The surface covered by this nanobody lay across helices of the phosphocarrier protein HPr, along with a neighbouring loop and the edge of a strand. It combined an exposed patch of hydrophobic side chains with a rim of lysines and arginines. The target came from Eubacteriales.

Target sequence: MKEFTYQIREQNGIHARPAAQLVKEAQKFSSDLTVEKDGRSANLKKLFALMALNVRCGDKVVLSVSGPDEQNAMQSLKTFFQEYL

Starting nanobody: QVQLVESGGGLVQAGGSLRLSCAASGRTFSRLEFGWFRQAPGKEREIVGAIDVSGSDTYYADSVRGRVTISRDYAQNTVYLQMNSLKPEDTAVYYCAAREVLGPGSNEPVDELLYWGQGTQVTVSS

Predicted starting complex, target first:
């Protein structure tokens, strides 16, 4: 399992467009991928659960990745968050 | 292809309740996750809540938490949004959305598996 903490910089947070792109990226991997905010978490392969988390600009989130391709998955998630969020 | 039809909207007094229905046809209902969204005039569409393919996990936006419940009926291929303690600010067009959840390792575009209903109006009078 790998973890990564990130503070969201995107002014609109994880809104509909970046949420859909993030889910598409997460679907590439067999690992379990989750994001946690304030003790609530969402599976990154479930679009509507991710959107319901209501991640906003300035929120600190914890990404968790566990599975057979966890190293590649975490690399991909870090890049995505740092470039778009 | 999935088709979604919302119903149950209408005019209700503040403090009242409504149950919205979303009837799904087409692809297998059991592979769909569902979300309820709403859009008030002049505002962006926002998520109200979601229910997963199993029906056991539900998620709600903070603005409605404690006042709404999402459920699904696999025999009737229908998802429900029960809304209680309605407020004038809940006035909006409510939309049902569905997404087919793929197995591990899938690389299908999310937008090609995302389906929307036409919406149902909910109006809450003060």
């Amino acid at each position: 399992m790998k973890e990564f903490t990130y503070q969201i910089r995107e002014q609109n947070g994880i809104h509909a467009r970046p949420a859909a792109q993030l889910v598409k990226e997460a679907q590439k991997f067999s690992s379990d991928l989750t994001v946690e905010k304030d003790g609530r978490s969402a599976n990154l392969k479930k679009l509507f659960a991710l959107m319901a988390l209501n991640v906003r600009c300035g929120d600190k989130v914890v990404l968790s990745v566990s599975g057979p391709d966890e190293q590649n998955a975490m690399q991909s998630l870090k890049t995505f968050f740092q470039e778009y969020l | 292809q999935v088709q979604l039809v919302e119903s149950g909207g209408g005019l209700v007094q503040a403090g009242g309740s409504l149950r919205l229905s979303c009837a799904a046809s087409g692809r297998t209902f059991s592979r769909l996750e569902f979300g309820w969204f709403r859009q008030a005039p002049g505002k962006e569409r926002e998520i109200v809540g979601a229910i997963d393919v199993s029906g056991s996990d539900t998620y709600y936006a903070d603005s409605v938490r404690g006042r709404v419940t999402i459920s699904r009926d696999y025999a009737q291929n229908t998802v429900y949004l029960q809304m209680n303690s309605l407020k004038p600010e809940d006035t909006a067009v409510y939309y049902c959305a569905a997404r087919e959840v793929l197995g591990p390792g899938s690389n299908e575009p999310v937008d090609e598996l995302l389906y929307w209903g036409q919406g149902t109006q909910v109006t809450v009078s003060s």

Residues are numbered sequentially along each chain, without a special antibody scheme. All structures and outcomes here were predicted computationally, and none was tested at the bench.

In the starting model, binder residues from all three CDR loops and the framework surrounded the target's Phe48. Nearby, the binder's Asp52 and Asp57 paired with the target's Lys46, and its Asp62 with the target's Arg40. Each mutant carried a single change and was compared with the reference, meaning the best design up to that point.

## Mutant 1: Asn107Pro

Asn107Pro, in the binder's CDR3, ranked worse than the starting design. The asparagine had only brushed the target's Lys24 and Lys28, and the proline made no consistent contact. So little was lost at the interface that the cost may have come from proline restricting the loop's backbone.

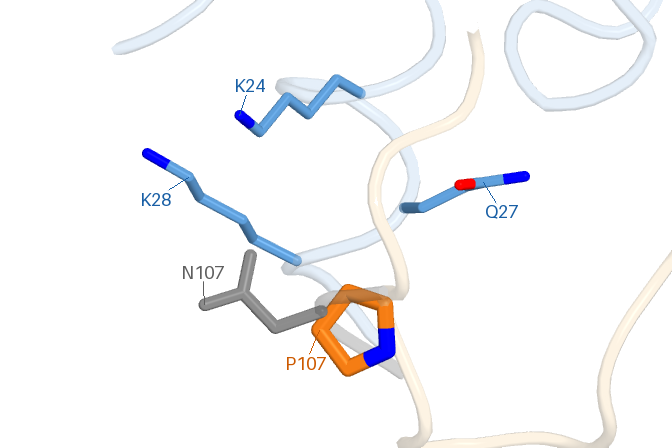
Asn107Pro near Lys24, Gln27 and Lys28, with the old side chain in gray, the new one in orange and target residues in blue. Each close-up shows one of several predicted models, with close polar atoms joined by dashes; the text counts only contacts that most of the models share.

## Mutant 2: Gly35Asp

Gly35Asp, in CDR1, brought a large predicted loss. The glycine had sat just within reach of the target's Phe48, and with aspartate there the complex could not be modelled with confidence. Glycine probably left room for the ring, whereas aspartate added bulk and a charge that would be costly to bury.

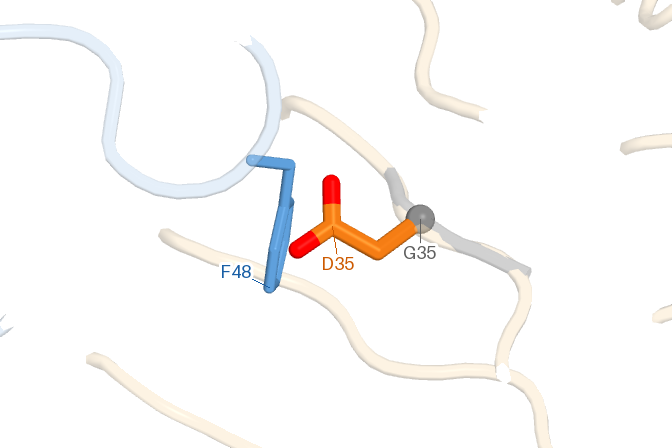
Gly35Asp beside the target's Phe48, with the mutant laid onto the earlier design's pose.

## Mutant 3: Ala50Val

Ala50Val, in CDR2, was far inferior by the score. Alanine's methyl group had rested against the target's Phe48, while the valine mutant had no reliable docked position. Valine is also hydrophobic, so the likely problem was fitting its branched side chain into a tight space.

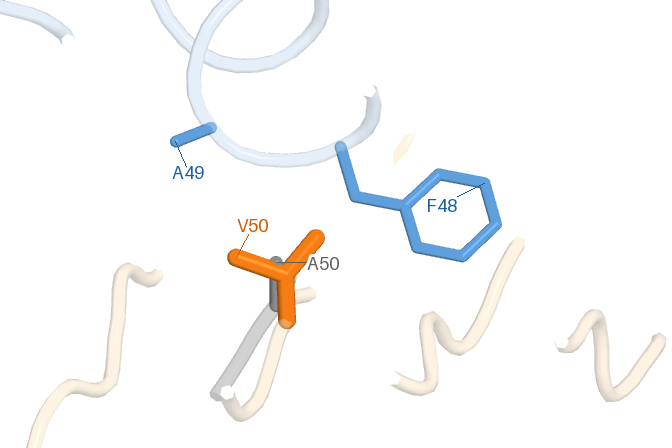
Ala50Val with the target's Phe48 and Ala49.

## Mutant 4: Glu33Tyr

With Glu33Tyr in CDR1, predicted binding was much weaker. The glutamate had hydrogen-bonded to the backbone of the target's Leu47 and lain against Phe48. No trustworthy arrangement emerged for the mutant. A carboxylate suits exposed backbone NH groups, and a bulky tyrosine probably could not take over that role in the same space.

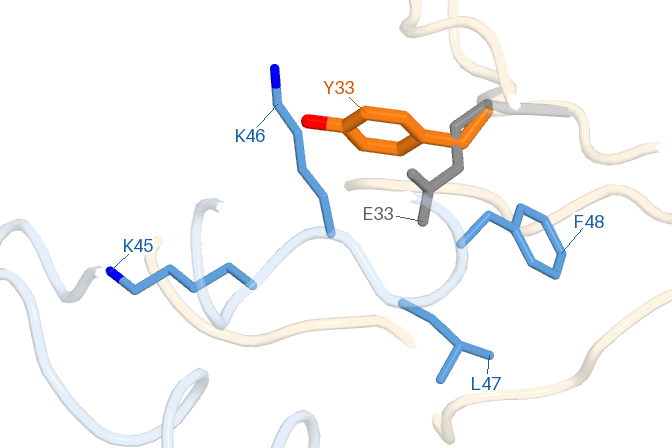
Glu33Tyr near the target's Lys45, Lys46, Leu47 and Phe48, with the mutant superimposed on the earlier design's pose.

## Mutant 5: Ala50Leu

Ala50Leu ranked far worse than the reference. In place of alanine's contact with the target's Phe48, there was again no dependable model of the complex. Leucine branches farther from the backbone than valine, so their shared result suggested that size, more than a particular shape, was the obstacle.

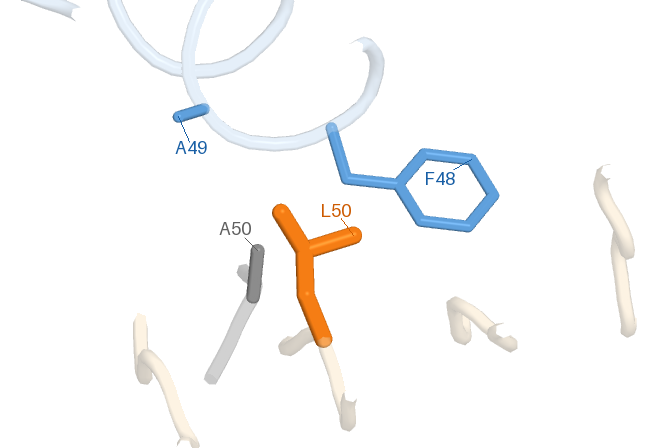
Ala50Leu alongside the target's Phe48 and Ala49.

## Mutant 6: Ala97Gly

Ala97Gly, at the base of CDR3, left the ranking about where it was. The alanine had pressed against the target's Phe48, and glycine only grazed it. This methyl group apparently contributed little, and the starting design remained the reference.

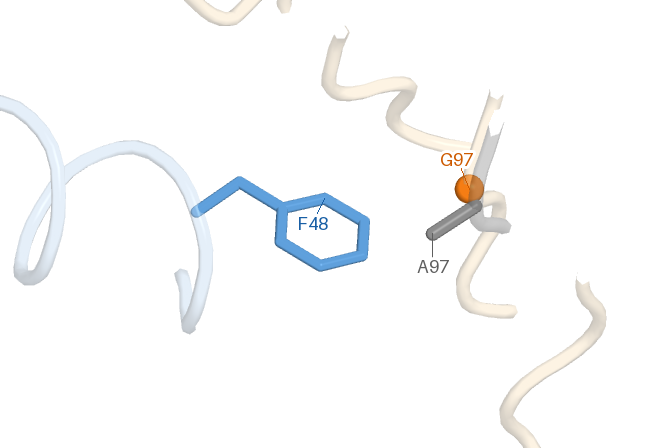
Ala97Gly next to the target's Phe48.

## Mutant 7: Phe34Ala

The predicted effect of Phe34Ala, in CDR1, was roughly neutral. Both residues made only marginal contact with the target's Phe48, suggesting that the binder's ring was not part of the binding surface. This position usually faces a nanobody's core, so the result was no assurance about folding stability. The change was not kept.

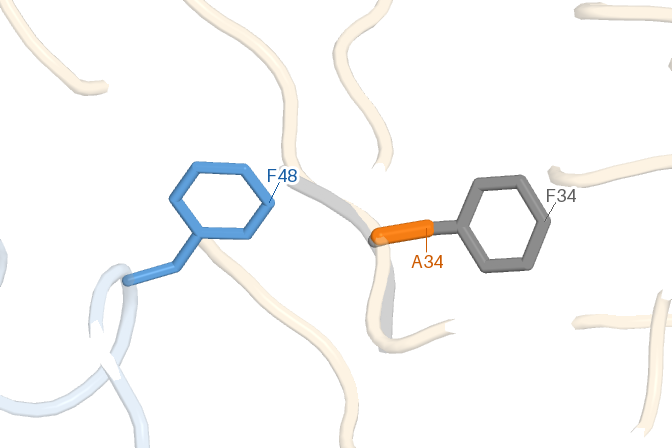
Phe34Ala and the target's Phe48.

## Mutant 8: Arg99Phe

Arg99Phe, in CDR3, produced a predicted gain and became the new reference. Arginine had leaned on the target's Leu47 and Phe48 and hydrogen-bonded to the backbone of Lys45. Phenylalanine gave up that bond but kept the nonpolar contacts.

Elsewhere, the binder's Glu33 gained contact with Leu47 and a hydrogen bond to the backbone of Phe48, while its Val110 traded the target's Val23 for Gln21. An uncharged ring plausibly suited this greasy patch better than arginine did, and may have helped its neighbours settle.

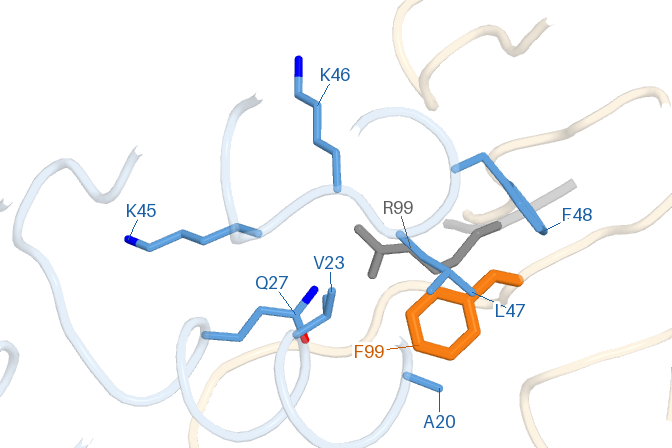
Arg99Phe among the target's Ala20, Val23, Gln27, Lys45, Lys46, Leu47 and Phe48.

## Mutant 9: Glu100Tyr

Glu100Tyr, also in CDR3, was superior by the score and was carried forward with Phe99. Neither glutamate nor tyrosine made lasting contact with the target, so direct contacts did not explain the result. Farther along the loop, the binder's Asn107 gained a hydrogen bond to the target's Lys24, which hinted at an indirect effect on the loop's shape.

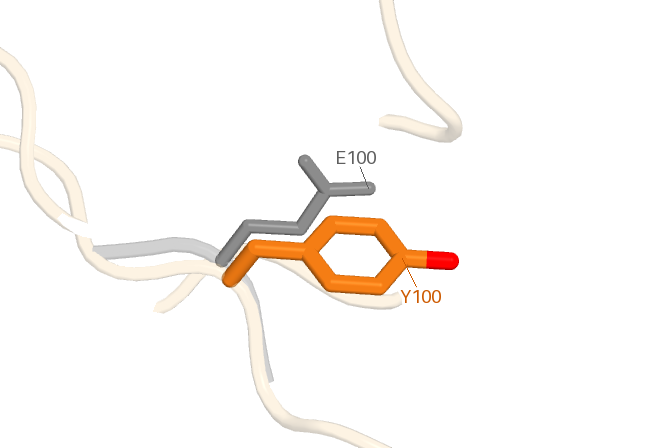
Glu100Tyr, with no target residue close enough to be drawn.

## Mutant 10: Asn107Pro

Asn107Pro, now made in the design carrying Phe99 and Tyr100, had a negative predicted effect. This time the asparagine had a hydrogen bond to the target's Lys24, which proline reduced to a glancing contact. Losing it may have mattered, but proline had also ranked worse before that bond existed. A poor fit to the loop's backbone would account for both results.

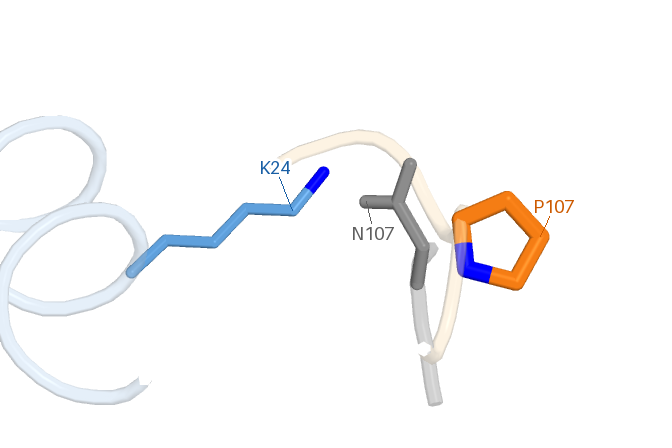
Asn107Pro beside the target's Lys24.

## Mutant 11: Val110His

Predicted binding was weaker with Val110His in CDR3. Valine had nestled against the target's Ala20 and Gln21, whereas histidine only skimmed Lys24. The binder also lost the hydrogen bond from Asn107 to Lys24 and a salt bridge from Asp111 to the target's Arg17.

New contacts appeared, a backbone hydrogen bond from the binder's Leu102 to Gln27 and packing of its Leu114 against Leu47, but they apparently did not compensate. The larger, more polar ring probably shifted the loop along the helix.

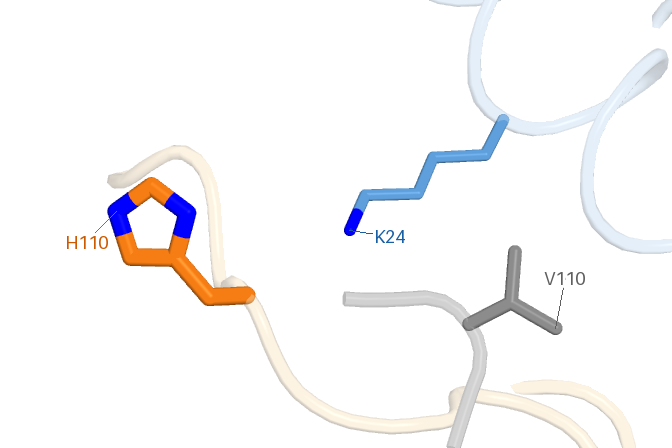
Val110His near the target's Lys24, with the old binder laid onto the new pose.

## Mutant 12: Leu102Gln

Leu102Gln, in CDR3, ranked about level with the reference and was not retained. Leucine and glutamine both lay at the fringe of the target's Lys24 and Gln27. With so little contact, it seemed to matter little whether this side chain was polar or hydrophobic.

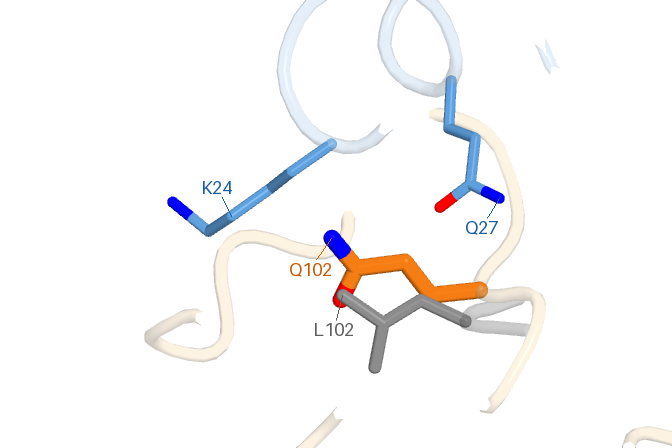
Leu102Gln near the target's Lys24 and Gln27.

## Mutant 13: Leu114Thr

Leu114Thr, near the end of CDR3, led to a predicted loss. Leucine had reached the target's Phe48, but threonine lost that contact and only brushed Ala20 and Leu47. The shorter, more polar side chain likely left part of the hydrophobic patch uncovered.

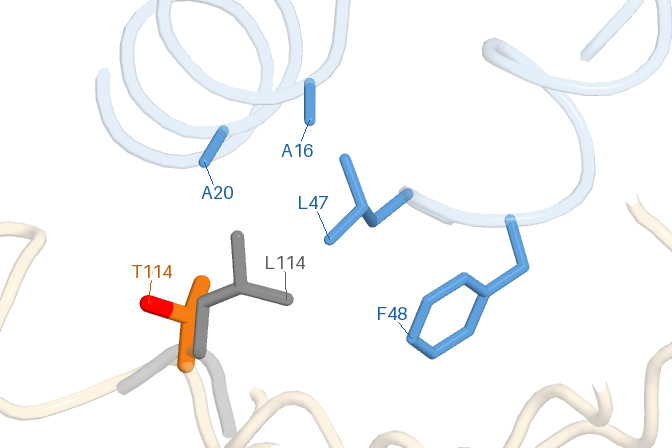
Leu114Thr with the target's Ala16, Ala20, Leu47 and Phe48.

## Mutant 14: Phe99Pro

Phe99Pro had a strongly negative predicted effect. In the current reference, the binder's phenylalanine spanned the target's Ala20, Val23, Leu47 and Phe48, and proline retained only Phe48.

The binder's Glu33 also lost its packing against Leu47 and its bond to the Phe48 backbone, and Ala97 no longer rested against Phe48. Val110 gained contact with the target's Arg17. Removing the aromatic ring while constraining the backbone probably disturbed the centre of the interface.

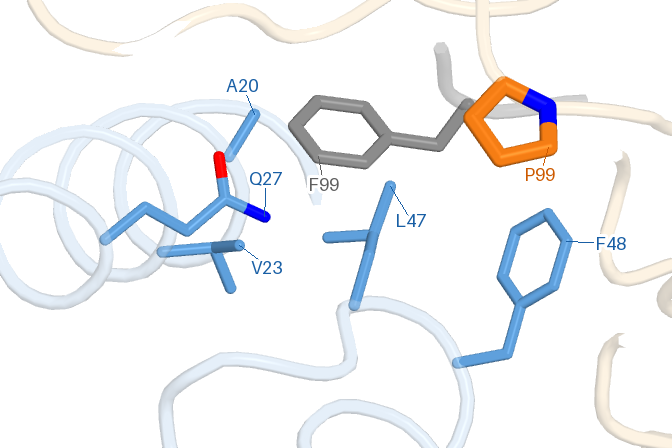
Phe99Pro facing the target's Ala20, Val23, Gln27, Leu47 and Phe48.

## Mutant 15: Phe99Ala

Phe99Ala was inferior by the score, though less severely than the proline mutant. Alanine still met the target's Leu47 and Phe48 but could not reach Ala20 or Val23, and the binder's Glu33 lost its bond to the Phe48 backbone. The binder's Leu102 gained a backbone hydrogen bond to Gln27, and its Leu114 gained contact with Leu47.

Taken together, the arginine, proline and alanine results suggested that this position was best filled by a side chain both large and nonpolar.

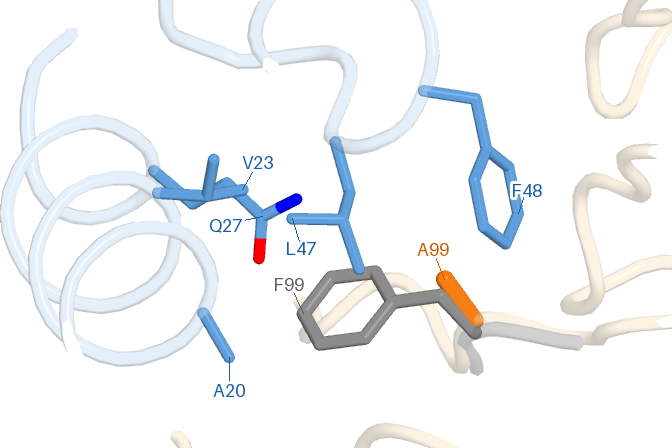
Phe99Ala opposite the target's Ala20, Val23, Gln27, Leu47 and Phe48.

## Mutant 16: Tyr59Arg

Tyr59Arg, in CDR2, gave stronger predicted binding and joined Phe99 and Tyr100 in the reference. Tyrosine had been lying against the target's Ala52. Arginine kept that contact, added Ala49 and hydrogen-bonded to the backbone of Ser41. The binder's framework residue Ile47 also gained contact with the target's Met51.

Arginine's shape offered a likely explanation: its hydrocarbon stem could lie across the alanines while its tip donated a hydrogen bond at the strand's edge.

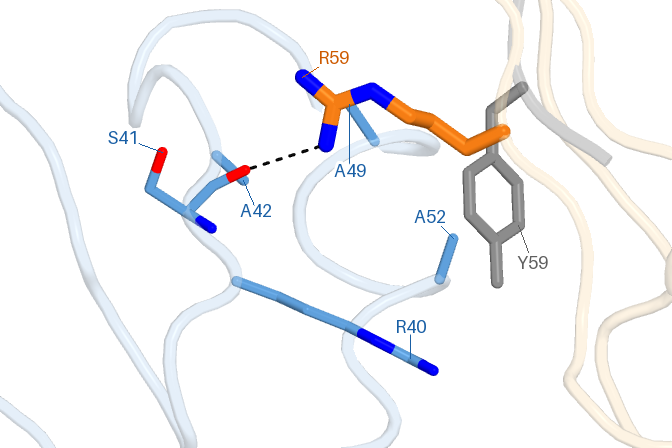
Tyr59Arg with the target's Arg40, Ser41, Ala42, Ala49 and Ala52.

## Mutant 17: Asp52Asn

Asp52Asn, in CDR2, ranked worse. Aspartate had sat against the target's Lys46 and formed a salt bridge with it, while asparagine made only faint contact. Because the two side chains are nearly the same size, the missing negative charge was the probable cause.

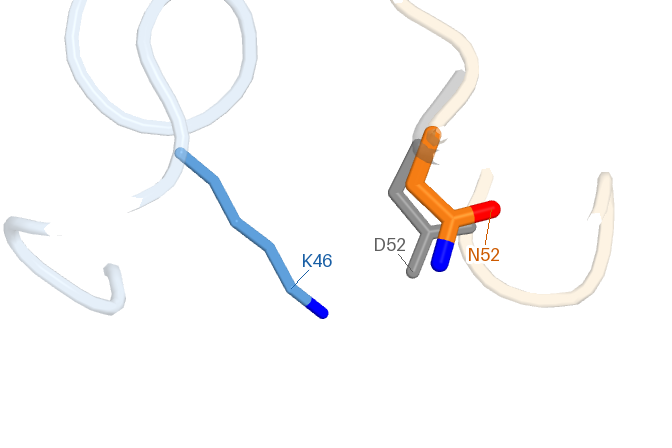
Asp52Asn beside the target's Lys46.

## Mutant 18: Asp111Glu

Asp111Glu, in CDR3, made no clear difference to predicted binding, and the reference kept its aspartate. Both acids formed a salt bridge with the target's Arg17. The flexible arginine could presumably accommodate the extra length.

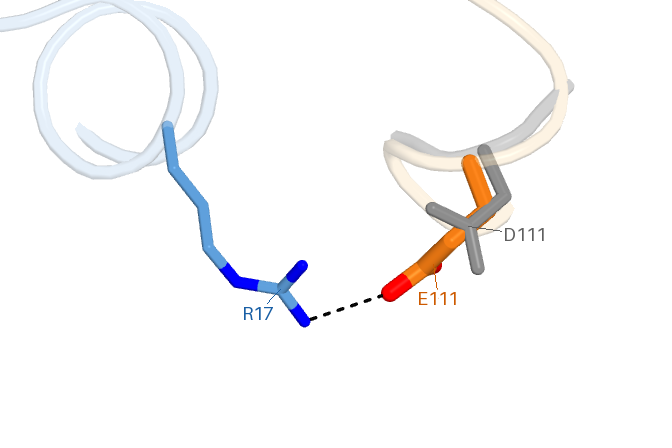
Asp111Glu with the target's Arg17.

## The resulting design

The best design overall was mutant 16, which carried Tyr59Arg, Arg99Phe and Glu100Tyr. It ranked far better than the starting nanobody, and its interface was predicted with confidence.

Final nanobody: QVQLVESGGGLVQAGGSLRLSCAASGRTFSRLEFGWFRQAPGKEREIVGAIDVSGSDTRYADSVRGRVTISRDYAQNTVYLQMNSLKPEDTAVYYCAAFYVLGPGSNEPVDELLYWGQGTQVTVSS

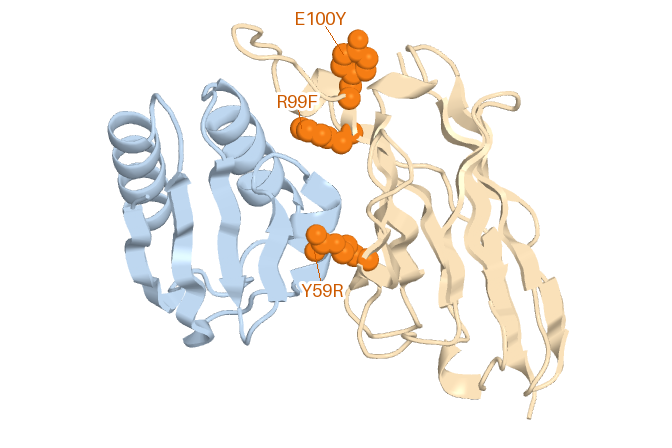
The whole final complex, with the target in pale blue, the binder in pale orange and the side chains that differ from the start as orange spheres.

## What this target wants from a binder

Above all, the predictions favored a close-fitting pocket for the target's Phe48. On the binder, that meant small residues at 35 and 50, glutamate at 33 to engage the Leu47 and Phe48 backbone, and leucine at 114. A phenylalanine at 99 extended the hydrophobic contact to the target's Ala20, Val23 and Leu47. The framework's Phe37 and Ile47 covered Phe48 and Met51, although neither was varied.

Around the rim, the models favored an acid at binder position 52 for the target's Lys46, and accepted either acid at 111 for Arg17. The salt bridges from the binder's Asp57 to Lys46 and Asp62 to Arg40 were also present in the final model but went untested. Arginine at 59 suited the Ser41 backbone and nearby alanines, compact valine at 110 suited the helix, and asparagine at 107 offered a hydrogen bond to Lys24. Tyrosine was preferred to glutamate at 100, apparently for indirect reasons, while the changes tried at 34, 97 and 102 made little difference.

The predictions argued against added bulk or charge at binder positions 35 and 50, tyrosine at 33, proline at 99 or 107, histidine at 110, smaller side chains at 99 or 114, and removing the charge that faced the target's Lys46.